Target, a BrnT family toxin: MAKARFEWDSEKDQDNQKKHGVSFASAQFSFTDPNRVIAEDLSHSGTEKRYYCFGRVRDGILTVRFTYRGQVIRIFGAGYWRKGRQIYEQENKIHKRASRKIKDRY

Starting nanobody: QVQLQESGGGLVQPGGSLRLSCAASGFTFFLFQQSWVRQAPGEGREWVSSIDDFSGKTYYADSVKGRFTIARDNVKNTLYLLMDSLKSDDTAVYYCARRDVIRNRYSWGQGTQVTVSS

In silico complex, binder last:
Amino acid sequence: MAKARFEWDSEKDQDNQKKHGVSFASAQFSFTDPNRVIAEDLSHSGTEKRYYCFGRVRDGILTVRFTYRGQVIRIFGAGYWRKGRQIYEQENKIHKRASRKIKDRY
Amino acid sequence: QVQLQESGGGLVQPGGSLRLSCAASGFTFFLFQQSWVRQAPGEGREWVSSIDDFSGKTYYADSVKGRFTIARDNVKNTLYLLMDSLKSDDTAVYYCARRDVIRNRYSWGQGTQVTVSS
């Protein structure tokens, strides 16, 4: 398990709970999923890069939005979104077969 | 943005060893899975090894298990492939690659030639 540290804005955490029913304290556990998927949010190219973590938390695949700086993961959003679940499932189908040849276009 | 540059290839005798390096810029290694793939003359690209994001769990093709070791240095943003007990079948251009999950593709560098003479 990585030794990542987490932080978040408490007001955004409360807003996320109201809007999406997910606390950031719960969302951090998506990073403990050994099958998690990390992606860069290419739609945001500001001064700070943004990322997604797709990971299983309880009975669903949670999409967690975060930034990473100074070895700290800063969570700023989280929800159970269909697109994130689809990405997670697709990648884990491929990942479970990662010991096989990867001959498709790179 | 994302740049990958392989080095450390060369000519080696069967049974010999080499260490390949991949210098990276434009992204943080710790957050992403990275892989080594290789391409022998006249052949398609073959996956060799991968190292997972955060956890650092490693995966190997059956053809290289026990002989090759993937490693990374997150401070230097460098990926390594330590190759031991080299065989003529290992002759190929070796590329380091990063998975782009959103675009469903890989980014890779120019490659480094490994030649194992029999």

The site centred on target strands carrying V37, I38, A39, Y51 and Y68, with R36 in a neighbouring loop and E91 and H95 in a helix. The nanobody's CDR1 lay against the two tyrosines, CDR2 met R36, and CDR3 reached from the strands to E91. Residues are numbered sequentially along each chain, without an antibody numbering scheme. Every structure and binding effect described here was predicted by computation rather than measured.

## Design 1

The first substitution was I to L at position 102 in CDR3, where isoleucine rested on target A39. The modelled interaction got stronger, and leucine was kept. It retained A39 and also reached target L42 and Y52, suggesting that a branch placed farther from the backbone fitted this nonpolar patch better.

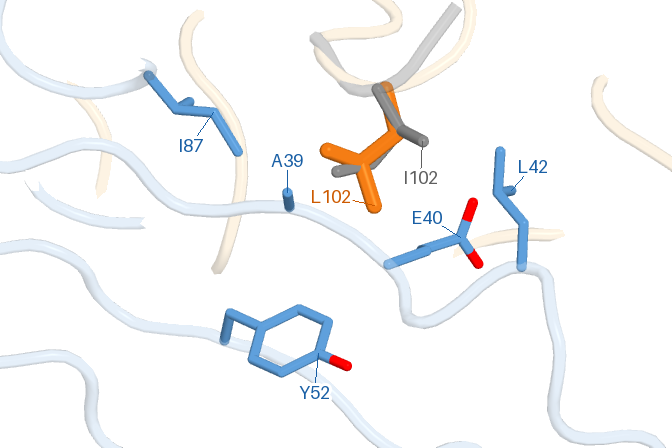
I to L at position 102 near target A39, L42 and Y52, with the old side chain gray, the new one orange and target residues blue. Each close-up shows one of several predicted models, with close polar atoms joined by dashes; the text counts only contacts that most of the models share.

## Design 2

This design combined F to Y at position 32, R to L at 99, V to I at 101 and L to I at 102. F32 had touched target I38, A39 and Y51, R99 had paired with target E91, and V101 and L102 had shared target A39. It ranked far lower than design 1. No reliable pose emerged, so the damage could not be traced to particular contacts.

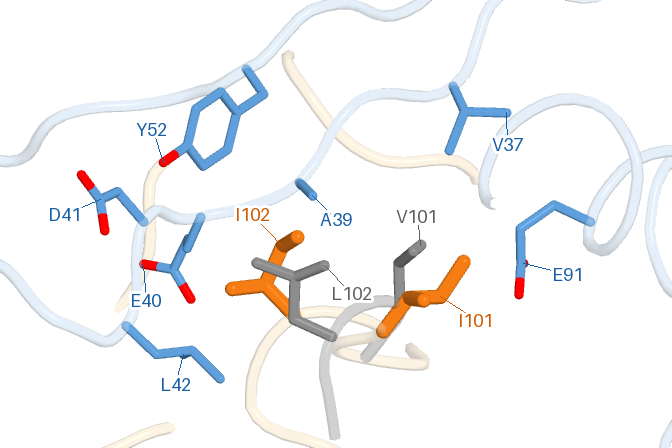
L to I at 102 and V to I at 101, overlaid on the earlier pose near target V37, A39 and L42.

## Design 3

F to W at position 32 enlarged the ring lying on target I38, A39 and Y51, while R to Y at 105 replaced a residue with no steady partner. The pair was predicted to be severely damaging. The nanobody could not be placed with confidence, possibly because tryptophan was too bulky.

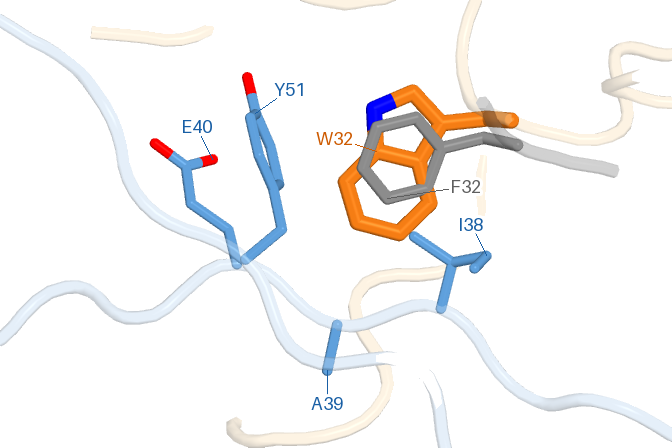
F to W at 32 near target I38, A39 and Y51.

## Design 4

CDR1 received L to F at position 31 and Q to E at 33. Leucine had contacted target Y51, F66 and Y68, while glutamine grazed target H95. The modelled interface deteriorated. The new ring added target I38 and glutamate hydrogen-bonded to H95, but binder F30 lost target Y68 and CDR2 lost two polar links to target R36. Those losses may have outweighed the local gains.

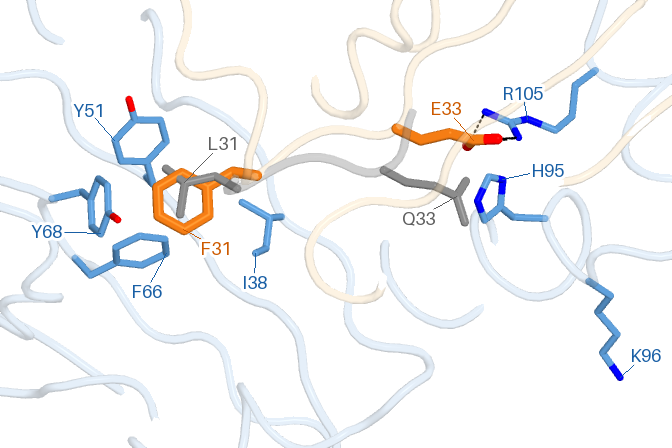
L to F at 31 and Q to E at 33 near target I38, Y68 and H95.

## Design 5

In CDR3, R to D at position 98 accompanied Y to R at 106. The arginine had no consistent target contact, whereas the tyrosine leaned on the target's I102 and Y106. This variant ranked much lower and gave no dependable pose. The altered charges may have disturbed the loop.

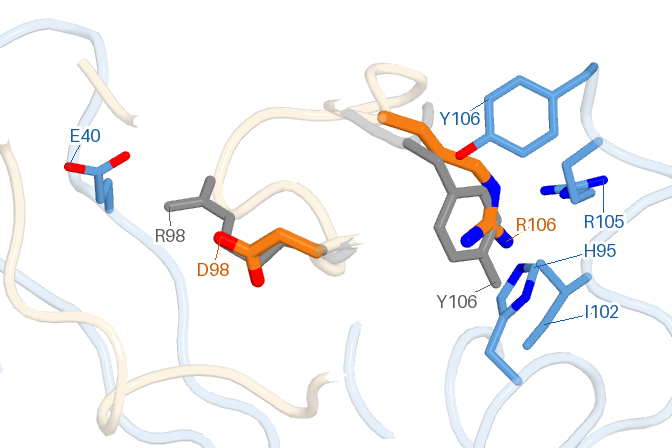
Y to R at 106 and R to D at 98, overlaid on the earlier pose near target I102 and Y106.

## Design 6

The substitutions were Q to M at position 34, D to G at 53, F to L at 54 and K to R at 57. D53 had formed a salt bridge with target R36, and F54 had touched target M1, F31, R36, I38 and I73. The other two lacked steady partners.

The modelled interface improved, making this the best design so far. Glycine preserved a backbone hydrogen bond to R36, leucine lay against that arginine, and binder R99 gained packing against target E91. Yet binder positions 52 and 53 lost their salt bridges, so the contacts did not readily explain the gain.

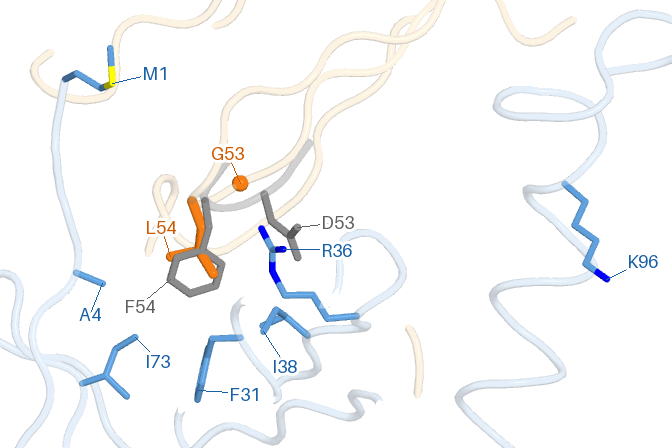
F to L at 54 and D to G at 53 near target F31, R36 and I38.

## Design 7

L to M at position 31 and Q to W at 33 replaced the leucine among target Y51, F66 and Y68 and the glutamine beside target H95. Relative to design 6, the modelled interaction got weaker. Methionine lost Y51, tryptophan made only glancing contacts, and binder G53 lost its hydrogen bond, suggesting a poorer fit across both loops.

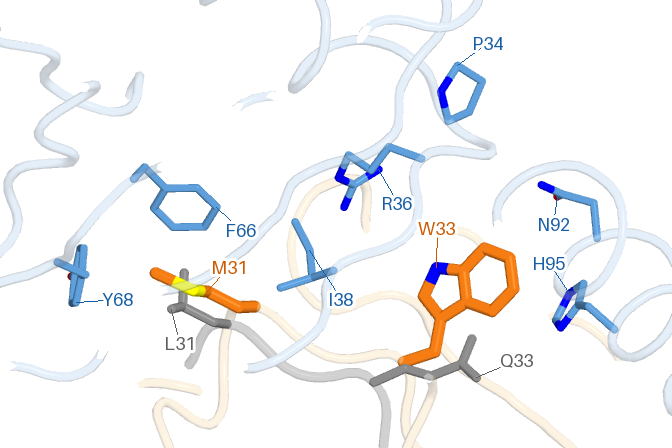
L to M at 31 and Q to W at 33 near target F66, Y68 and H95.

## Design 8

F to R at position 32 came with S to T at 55. The ring had covered target I38, A39 and Y51, and serine had brushed target R36. The design ranked far lower. Its pose shifted, and although threonine hydrogen-bonded to R36, the new arginine scarcely reached target E40. A charge probably suited the ring's nonpolar site poorly.

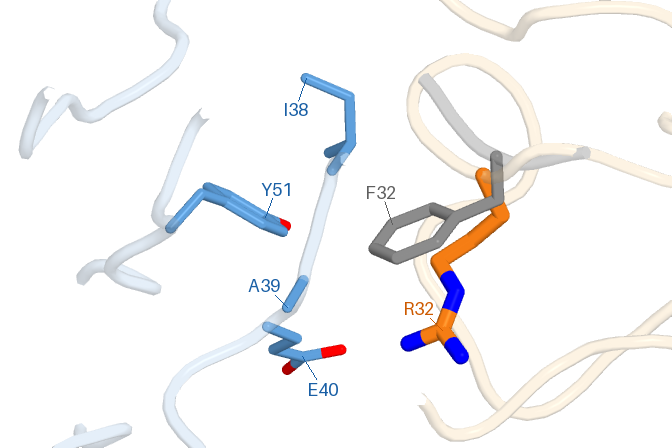
F to R at 32 near target I38, E40 and Y51.

## Design 9

This design carried L to D at position 31, L to I at 54, R to Q at 99 and Y to F at 106. On the target, the old residues had met the aromatic cluster around F66, R36, E91 and, faintly, I94, respectively. The combination was predicted to be highly damaging, with no trustworthy pose. Burying an acid and removing a salt bridge were both plausible causes.

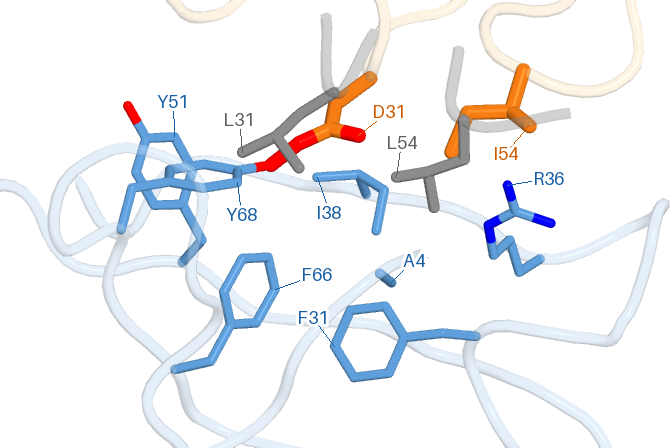
L to D at 31 and L to I at 54 near target R36, F66 and Y68.

## Design 10

F to P at position 30 joined V to I at 101, L to I at 102 and Y to E at 106. F30 had touched target Y68, and the tyrosine had grazed target I94. Together, V101 and L102 had covered target V37, A39, L42, Y52 and E91.

The modelled interface deteriorated. In a shifted pose, position 101 lost V37 and A39 and position 102 lost Y52, so the isoleucines may have fitted the strands less well.

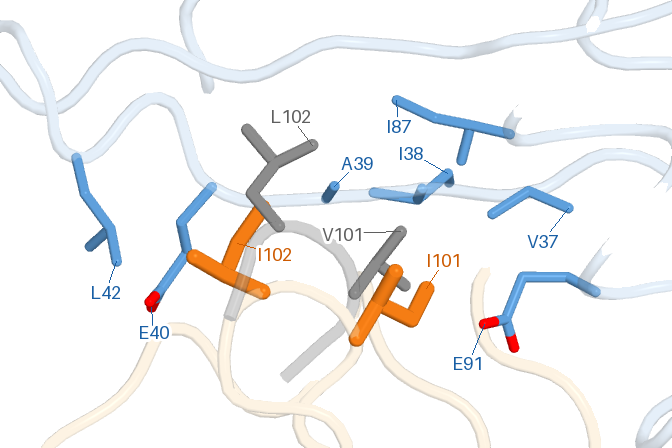
L to I at 102 and V to I at 101 near target V37, A39 and L42.

## Design 11

D to V at position 52 changed a CDR2 residue that only skimmed target P34. The variant ranked lower. Valine made marginal contacts with target P34 and R36, and despite gains elsewhere, binder L102 lost target L42. An acid near R36 may have helped even without a steady salt bridge.

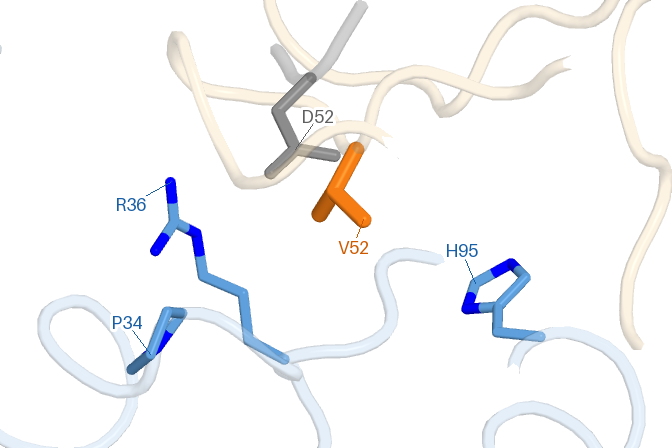
D to V at 52 near target P34 and R36.

## Design 12

F to D at position 30 replaced a ring resting on target Y68, and N to H at 104 replaced a hydrogen-bond partner of target Q90. The pair was predicted to be advantageous, and this became the best design so far. Aspartate stayed against Y68 and added a hydrogen bond, histidine had no steady contact, and binder L54 moved from target R36 to target F31 and Y68. The new bond may have helped, although neither substitution was tested alone.

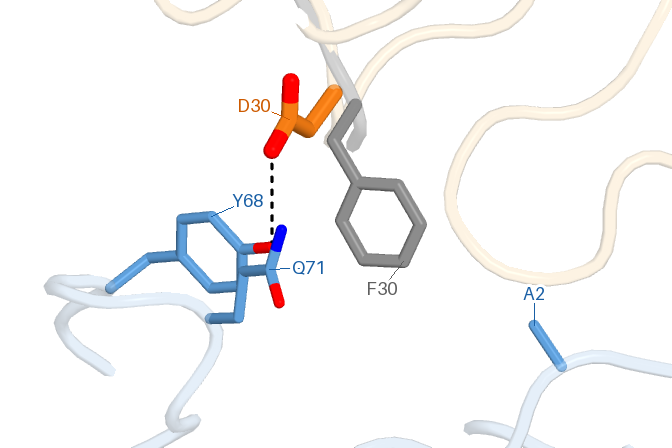
F to D at 30 near target Y68 and Q71.

## Design 13

R to H at position 99 and L to F at 102 altered the partner of target E91 and the leucine on target A39, L42 and Y52. The modelled interaction got much weaker than in design 12. Histidine offered E91 a hydrogen bond in place of the salt bridge, while phenylalanine traded L42 for target E40 and I87. Lost charge, added bulk or both could have been responsible.

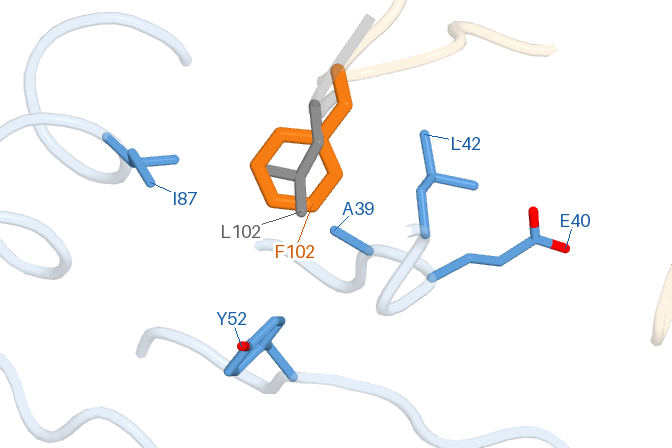
L to F at 102 near target L42, Y52 and I87.

## Design 14

Here D to E at position 52 accompanied R to Y at 99, V to I at 101 and R to T at 103. D52 had brushed target P34 and R36, while the CDR3 residues spanned target V37, A39, L42 and E91. The result ranked far lower. Glutamate gained a salt bridge to R36, but the bridge to E91 vanished, position 101 lost A39, and threonine hardly reached L42. The CDR3 losses probably dominated.

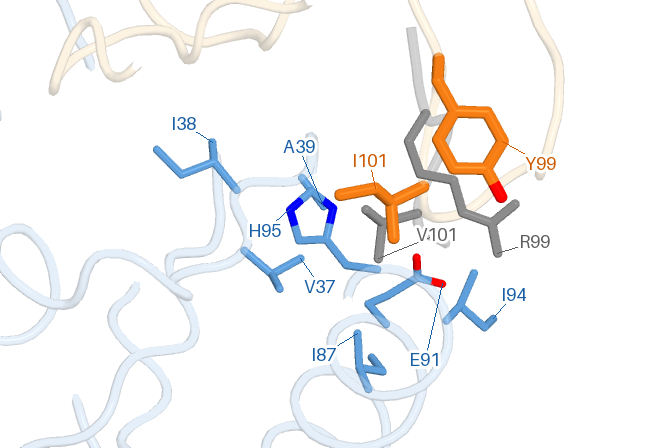
V to I at 101 and R to Y at 99 near target A39 and E91.

## Design 15

R to W at position 99 changed only the residue salt-bridged to target E91. The modelled interaction weakened. Tryptophan hydrogen-bonded to E91 and lay against it and target H95, which apparently could not fully replace the charge pairing.

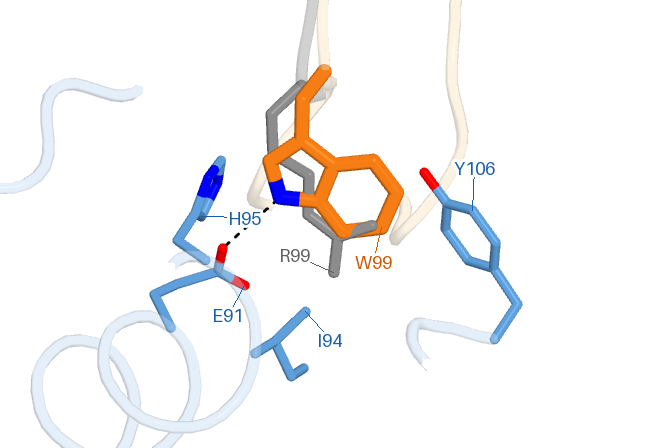
R to W at 99 near target E91 and H95.

## Design 16

F to Y at position 32 added a hydroxyl to the ring contacting target I38 and Y51. It was predicted to be damaging. Tyrosine kept Y51 but lost I38, perhaps because the ring moved to accommodate its polar tip.

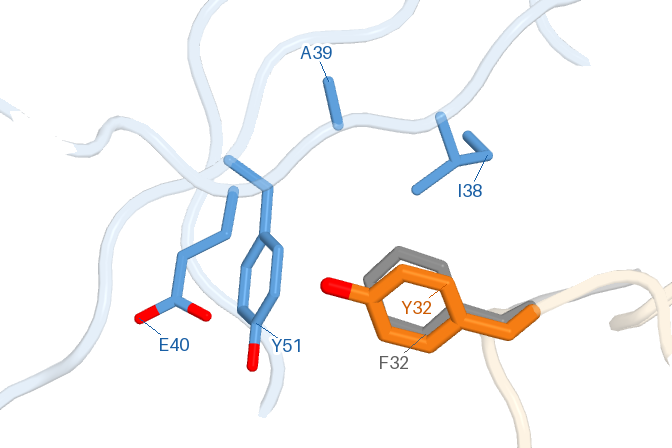
F to Y at 32 near target I38 and Y51.

## Design 17

R to I at position 99 put a short hydrocarbon where arginine had paired with target E91. The variant ranked far lower, and its pose was uncertain. Isoleucine could supply neither arginine's charge nor tryptophan's hydrogen bond, a likely reason for the large penalty.

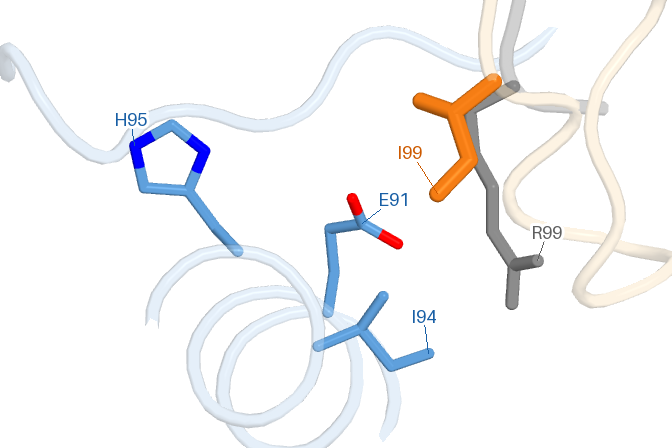
R to I at 99 near target E91, I94 and H95.

## What the predictions favored

Design 12, which carried forward the substitutions of designs 1 and 6, was the best overall. It ranked far higher than the start and had a confidently predicted interface.

Final nanobody: QVQLQESGGGLVQPGGSLRLSCAASGFTFDLFQMSWVRQAPGEGREWVSSIDGLSGRTYYADSVKGRFTIARDNVKNTLYLLMDSLKSDDTAVYYCARRDVLRHRYSWGQGTQVTVSS

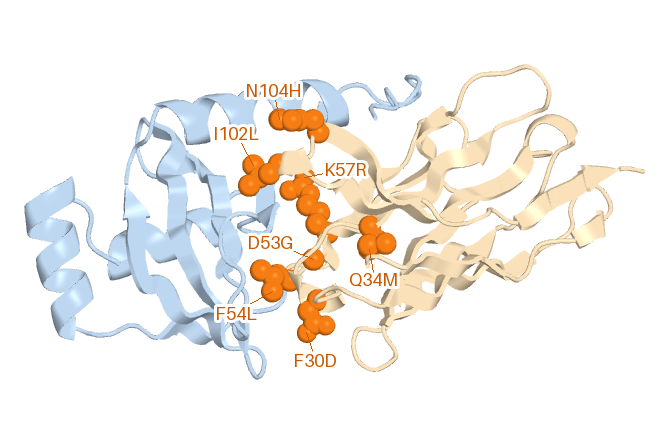
The final complex, with the target pale blue, the binder pale orange and side chains differing from the start as orange spheres.

Against the target strands, the predictions favored closely fitted nonpolar side chains: binder L31 among target Y51, F66 and Y68, F32 on target I38 and Y51, V101 on target V37 and A39, and L102 reaching target L42 and Y52. Single substitutions supported the choices at 32 and 102, whereas the evidence at 31 and 101 came from combinations.

Around this core, they favored arginine at binder position 99 to pair with target E91, and aspartate over valine at 52. Binder D30 and the backbone of G53 supplied hydrogen bonds to target Y68 and R36, though their separate contributions were unresolved.

The changes to avoid, by these predictions, were removing the positive charge at 99, making 32 larger or more polar, and placing isoleucine at 102 or, less certainly, 101. Extra contacts at one position were a poor guide when packing or charge pairing was lost elsewhere.